Biochemist: The target is a YlxR family protein from Micrococcaceae.

Target sequence: MSHTDKAPHQPQRMCIGCRHSDDQVALIRLHVRAVSGTDTPSVHVDTGARAGGRGAWLHPNQDCFQRALKSRGFARAFRGQVDTTALAAEFTIACSATENVRDQHESGSKI

Starting minibinder sequence: SDRERRIAMLENSLKFLYNAYMIAKNMIKKAIKKGKKADKKELKELIEVLKSLEERIKEIEEEIERLLSQ

The two are predicted to dock like this:
Amino acid sequence: MSHTDKAPHQPQRMCIGCRHSDDQVALIRLHVRAVSGTDTPSVHVDTGARAGGRGAWLHPNQDCFQRALKSRGFARAFRGQVDTTALAAEFTIACSATENVRDQHESGSKI
Amino acid sequence: SDRERRIAMLENSLKFLYNAYMIAKNMIKKAIKKGKKADKKELKELIEVLKSLEERIKEIEEEIERLLSQ
């Protein structure tokens, strides 16, 4: 049963980088996890968050990532110092200047 | 619903991680073509990121499948 012709409510989230609200589908969800040997948890792209986990939302681009770093957006969202090193590596790769060819590797599509 | 919103969130995470995965593969391919001029530290780091991306992509795919089977 399809209800696509009736969508009066769209989830809106605020990006912790630019502080602009946007549709949830334009953002990625982030969460933190504890790291042994340090009091500083690590920030990661959420791959299956369950209820009860604190989350934050970020536009998937380098500008918003850098704005979040400079504005202490991660620290505010997660209530303390967090390690962004792993996330930074992924953003650097995803936002590289190389041509972004979409391979149409969607599950419903074959090339 | 909440299930549809979770799946949409996970699909967006998947798109981001898969895009990073494909770019990392391309960067590794280019580094291998450089041969002895390749930055060995950069190549090692890219390979580590690629493996991490593969693991997290599988996690997302499994979670989406679990939600669809409810």
């Amino acid at each position: 049963m399809s209800h696509t012709d009736k969508a009066p409510h769209q989830p809106q989230r605020m990006c912790i980088g630019c502080r602009h609200s946007d549709d949830q589908v334009a953002l990625i969800r982030l969460h933190v996890r504890a790291v042994s040997g340090t009091d500083t948890p690590s920030v990661h792209v959420d791959t299956g968050a369950r209820a009860g986990g604190r989350g934050a939302w970020l536009h998937p681009n380098q500008d918003c990532f850098q704005r979040a770093l400079k504005s202490r957006g991660f620290a505010r969202a997660f209530r303390g110092q967090v390690d962004t090193t792993a996330l930074a590596a992924e953003f650097t790769i995803a936002c590289s200047a190389t041509e972004n060819v979409r391979d149409q590797h969607e599950s419903g599509s074959k090339i | 619903s909440d299930r549809e919103r979770r799946i949409a969130m996970l699909e967006n995470s998947l798109k981001f991680l898969y895009n990073a995965y494909m770019i990392a593969k391309n960067m590794i391919k280019k580094a291998i073509k450089k041969g002895k001029k390749a930055d060995k530290k950069e190549l090692k780091e890219l390979i580590e990121v690629l493996k991490s991306l593969e693991e997290r992509i599988k996690e997302i795919e499994e979670e989406i499948e679990r939600l669809l089977s409810q």

Structural biologist: Every structure and outcome we discuss comes from computation rather than measurement.

Biochemist: How does the binder variant E59N compare with the starting design in predicted affinity?

Structural biologist: It falls far short. E59, on the binder's second helix, hydrogen-bonds to target T47, which the shorter, neutral asparagine only grazes. Binder N12 gains a hydrogen bond to the backbone of target Q24, but apparently that cannot make up for the lost reach or charge.

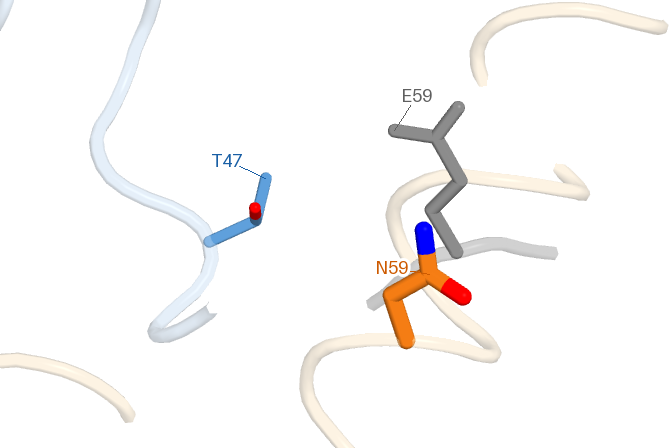
E59N beside target T47, with the old side chain in gray, the new one in orange and the target in blue. In every panel, a dashed line is a polar contact in that particular model; the text counts only contacts that most of the models share.

Biochemist: What is the expected outcome of L10I/A20D/V49A/E59Q?

Structural biologist: Binding is likely much impaired. In the parent, L10 and E59 contact target T47, while A20 and V49 rest on target A94 and I93, respectively. The variant cannot be placed reliably. Aspartate may be unwelcome against that nonpolar stretch of target helix, but no single mutation can be blamed.

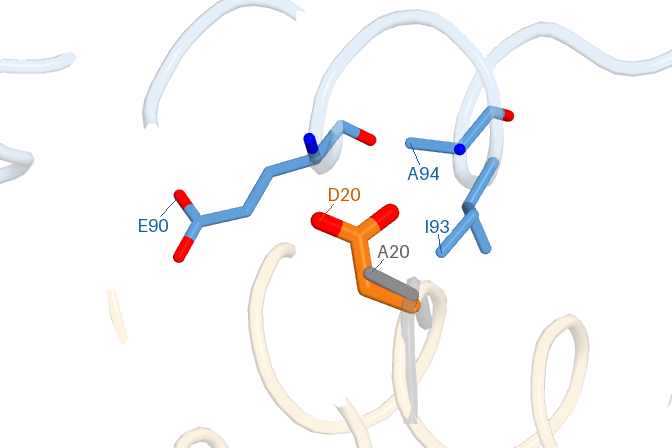
A20D laid onto the parent's pose, near target E90, I93 and A94.

Biochemist: What consequence does F16L have for binding?

Structural biologist: Predicted binding becomes far weaker. F16, on the binder's first helix, sits in a largely hydrophobic pocket formed by target I28, V45, P60, E90, F91 and A94. With leucine, no dependable binding mode emerges. It is hydrophobic too, but probably cannot fill the space as the broad aromatic ring does.

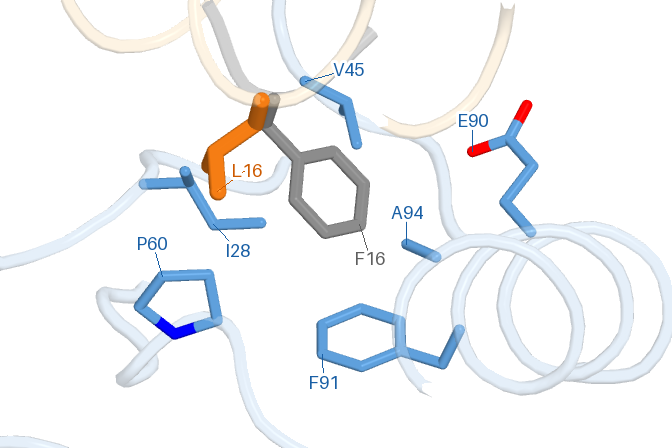
F16L overlaid on the parent's pose, among target I28, V45, P60, E90, F91 and A94.

Biochemist: Does E59W bind less or more avidly than the parent?

Structural biologist: Much less avidly, by prediction. Tryptophan replaces the glutamate that hydrogen-bonds to target T47, and the binder's position becomes uncertain. Since both a smaller amide and a bulky ring fare poorly, this site seems to favor glutamate's combination of length and charge.

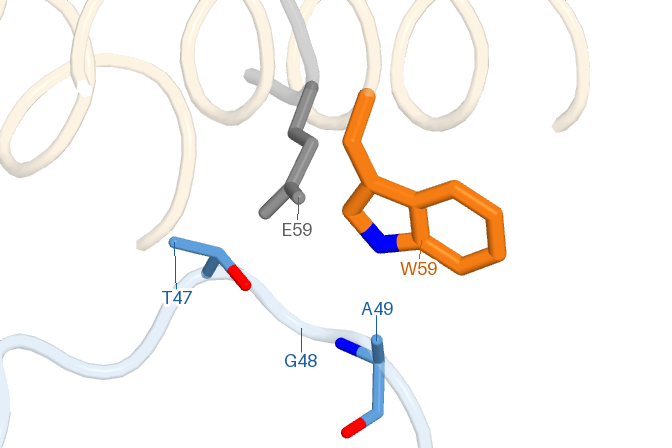
E59W with target T47, G48 and A49.

Biochemist: Tell me whether N12F affects binding.

Structural biologist: It seems to: modelled binding weakens sharply. N12, on the first helix, hydrogen-bonds to the backbone of target V25 and L27. A phenylalanine side chain cannot make those bonds and needs more room, which may be why the variant finds no convincing fit.

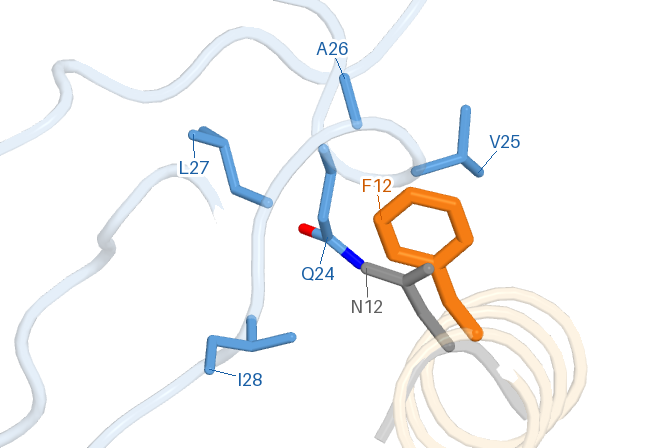
N12F superimposed on the parent's pose, alongside target Q24 through I28.

Biochemist: How does L10N/K30P/L46Q/L53A compare with the parent?

Structural biologist: Its predicted affinity falls far below the parent's. Binder L10 originally lies against target T47, L53 against target E90, and L46 just brushes target I93; K30 has no lasting contact. The new contacts are too uncertain to read. Removing the leucines could weaken both the interface and the binder's core, and proline could disrupt the first helix, but these effects cannot be separated.

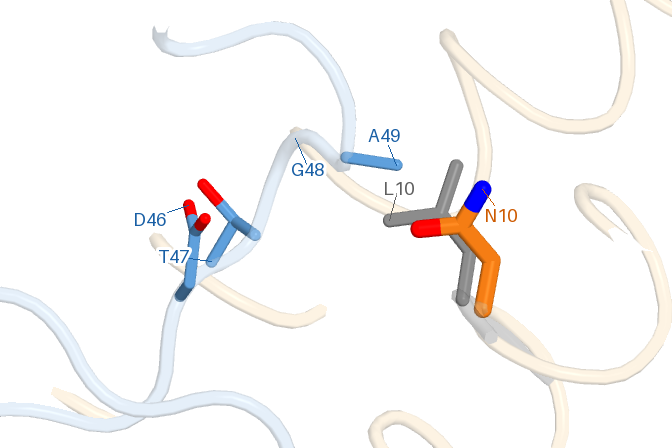
L10N beside target D46, T47, G48 and A49.

Biochemist: What outcome do you expect for M9K/Y18W/I23L/E63D?

Structural biologist: Binding is likely severely impaired. In the parent, M9 leans on target R29 and W57, I23 on target I93 and A94, and E63 on target G48, while Y18 has no regular partner. The variant has no trustworthy placement. Lysine beside target R29 could cause repulsion, though nothing isolates that mutation.

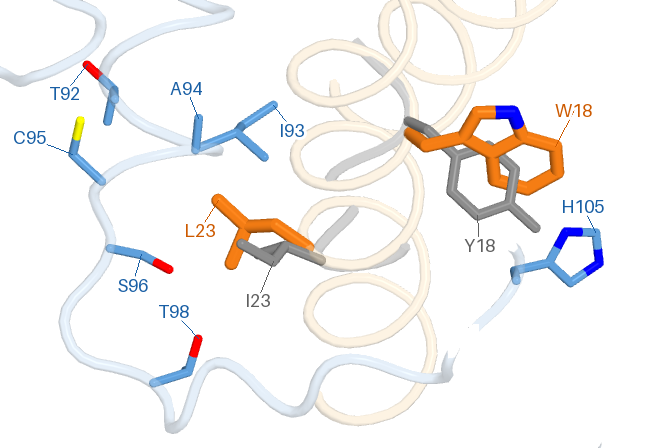
I23L and Y18W laid onto the parent's pose, with target T92 through S96, T98 and H105.

Biochemist: What does A8F/F16L/I23T/R56L do to binding?

Structural biologist: It becomes far weaker in the prediction, with no well-defined complex. Binder A8 only skims target V25, but the other mutations remove the pocket-filling ring, the isoleucine against target I93 and A94, and the arginine that touches target T47 and forms a salt bridge with target E90. F16L is very damaging alone, so it could suffice to explain this.

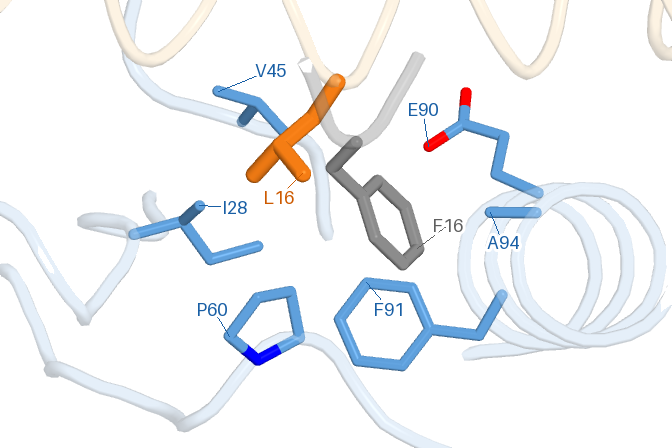
F16L surrounded by target I28, V45, P60, E90, F91 and A94.

Biochemist: Would S13Y bind less or more avidly?

Structural biologist: Far less avidly, as modelled. S13, on the first helix, hydrogen-bonds to the backbone of target D46. Tyrosine instead presses against target I28 and V45 and hydrogen-bonds to target E90. Binder R5 and A8 gain contact with target V25, but binder M9 loses target R29 and W57, and binder N12 loses its bond to V25. The large ring seems to make its contacts at its neighbors' expense.

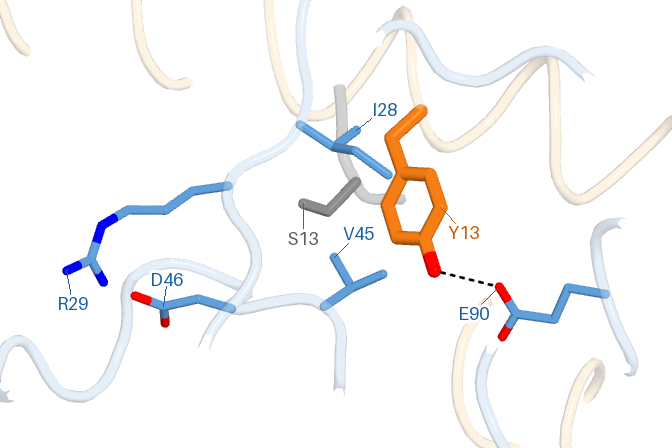
S13Y with target I28, R29, V45, D46 and E90.

Biochemist: Does L17G affect binding?

Structural biologist: It appears to: predicted binding drops steeply. L17, next to the binder's F16, covers target V45, and with glycine the bound arrangement is unresolved. Losing the side chain probably removes that hydrophobic cover and may also loosen the first helix.

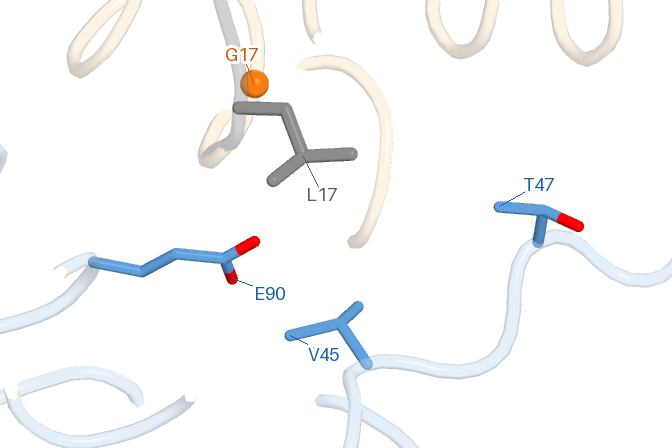
L17G near target V45, T47 and E90.

Biochemist: How does M9H/Y18N/M22Y/E59N measure up to the parent?

Structural biologist: It falls far short in computed affinity. H9 keeps methionine's contacts with target R29 and W57 and adds a hydrogen bond to target D46. Binder positions 18 and 22 have no steady partner before or after. N59 loses the bond to target T47, the binder shifts, and its R5 and A24 leave target P11 and I93. E59N is a plausible cause, given its effect alone.

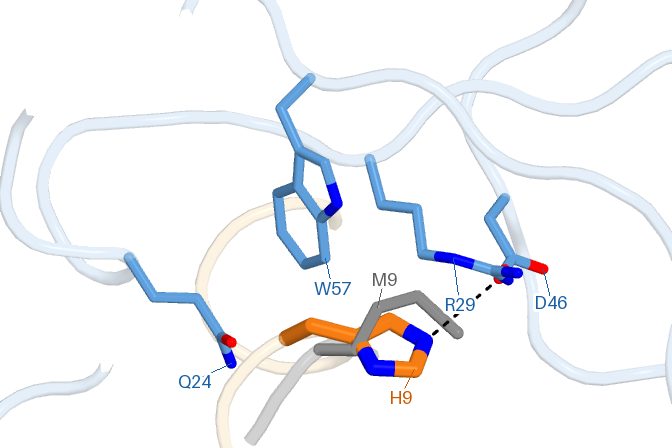
M9H among target Q24, R29, D46 and W57.

Biochemist: What is the expected outcome of N26K?

Structural biologist: Binding is likely improved, and this variant replaces the starting design as the parent. Neither asparagine nor lysine at this first-helix position touches the target consistently, so the contacts don't explain the gain.

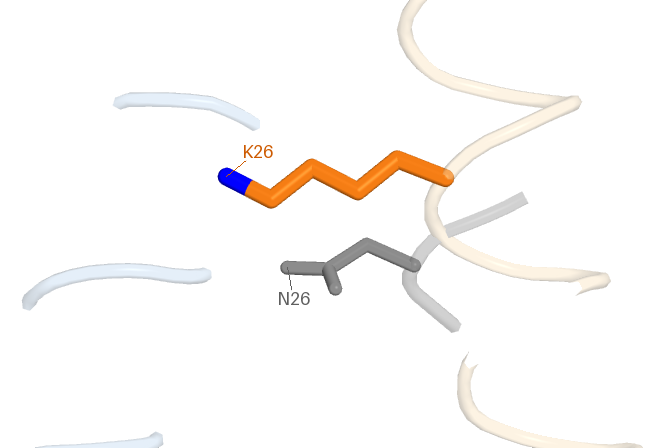
N26K, with no target residue near enough to draw.

Biochemist: What consequence does A20K/A24V/R56K/E59L have?

Structural biologist: Predicted binding becomes weaker, so the N26K parent stays. There, A20 and A24 meet target A94 and I93. Binder R56 and E59 form salt bridges with target E90 and R33, respectively, and both contact target T47. The variant sits differently, with none of the mutated residues steadily engaged. Crowding at the former alanines or loss of the polar links could contribute.

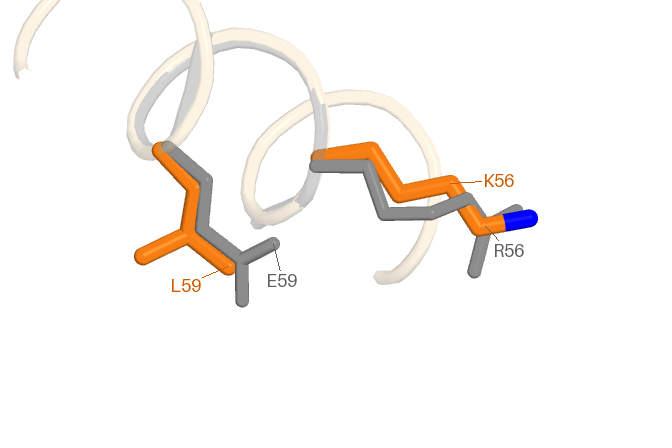
E59L and R56K with the old binder laid onto the new pose, and no target residue close enough to draw.

Biochemist: Does F16M bind less or more avidly than the parent?

Structural biologist: Much less avidly, according to the prediction. The ring's packing against target I28, P60, F91 and their neighbors gives way to an uncertain placement. As with leucine, hydrophobicity alone seems insufficient; the pocket probably needs phenylalanine's size and flat shape.

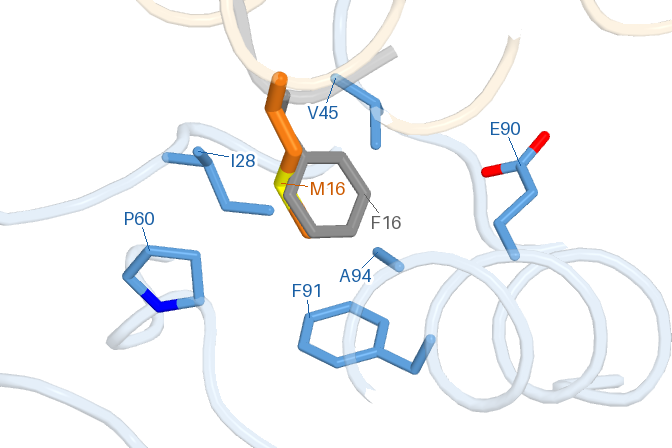
F16M overlaid on the parent's pose, among target I28, V45, P60, E90, F91 and A94.

Biochemist: Tell me whether S13N affects binding.

Structural biologist: It seems to: predicted binding improves, and S13N joins N26K in the parent. Asparagine keeps serine's hydrogen bond to the backbone of target D46, adds one to the backbone of target R29, and nestles against target I28 and V45. Binder R6 gains a bond to the backbone of target G48, while binder A20 eases off target A94. Unlike tyrosine, the amide appears compact enough to add contacts without dislodging binder M9 and N12.

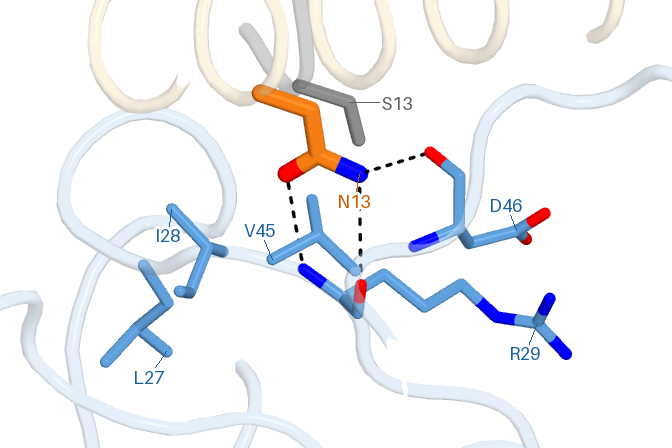
S13N with target L27, I28, R29, V45 and D46.

Biochemist: How does A20G/I23L/K26E/R56H compare with that parent?

Structural biologist: It outperforms the parent in predicted affinity and is carried forward. G20, like the alanine, only grazes the target helix. L23 keeps target I93 and trades A94 for S96 and A97, while E26 still has no steady contact. H56 stays against target T47 and replaces the salt bridge to target E90 with packing and a hydrogen bond.

Elsewhere, binder S52 gains a hydrogen bond to target E90, V49 meets target A89, and F16 exchanges target V45 for C95. Binder R6 and A24 lose their links to target G48 and I93. The gain may reflect a better fit along the target helix, but it belongs to the mutations as a set.

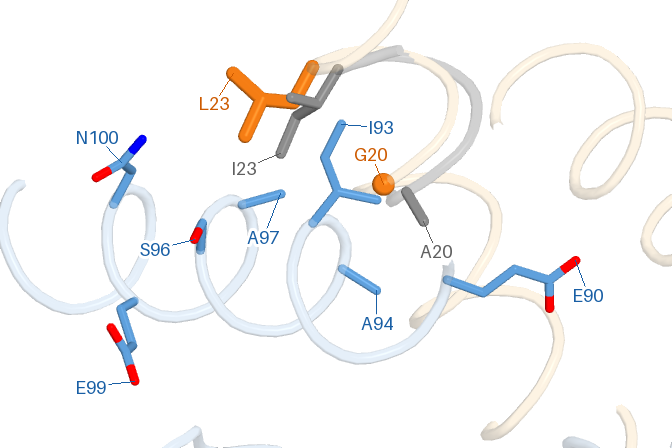
I23L and A20G beside target E90, I93, A94, S96, A97, E99 and N100.

Biochemist: Which design is best overall?

Structural biologist: The one carrying S13N/A20G/I23L/N26E/R56H relative to the start. It is predicted to bind far better than the starting design, and its interface is modelled with confidence.

Final sequence: SDRERRIAMLENNLKFLYNGYMLAKEMIKKAIKKGKKADKKELKELIEVLKSLEEHIKEIEEEIERLLSQ

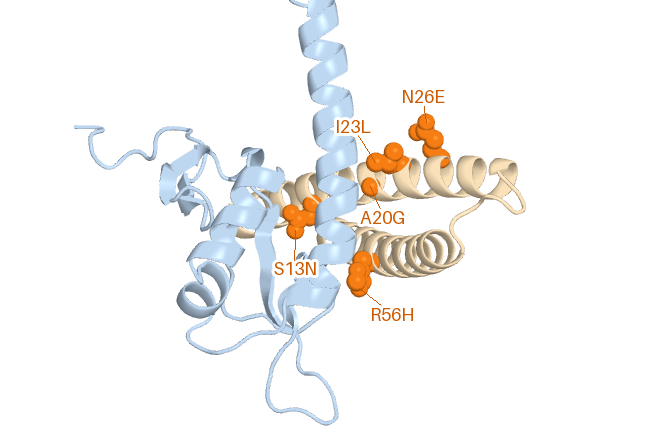
The whole final complex, with the target in pale blue, the binder in pale orange and side chains that differ from the start as orange spheres.

Biochemist: What does this target want from a binder?

Structural biologist: On the binder's first helix, the predictions favor phenylalanine at 16 in the hydrophobic pocket, and compact amides at 12 and 13 that hydrogen-bond to the target backbone. Nonpolar side chains flank them: M9 on target R29 and W57, L10 on target T47, L17 on target V45, and L23 and M27 on target I93.

On the second helix, they favor glutamate at 59, reaching target T47 and R33. Binder S52, L53 and H56 supply hydrogen bonds and packing around target E90, though their separate contributions are unknown.

They argue against leucine or methionine at 16, bulky rings at 12, 13 or 59, a short neutral amide at 59, and glycine at 17. New contacts seem to help most when the existing packing and backbone hydrogen bonds at the center of the interface survive.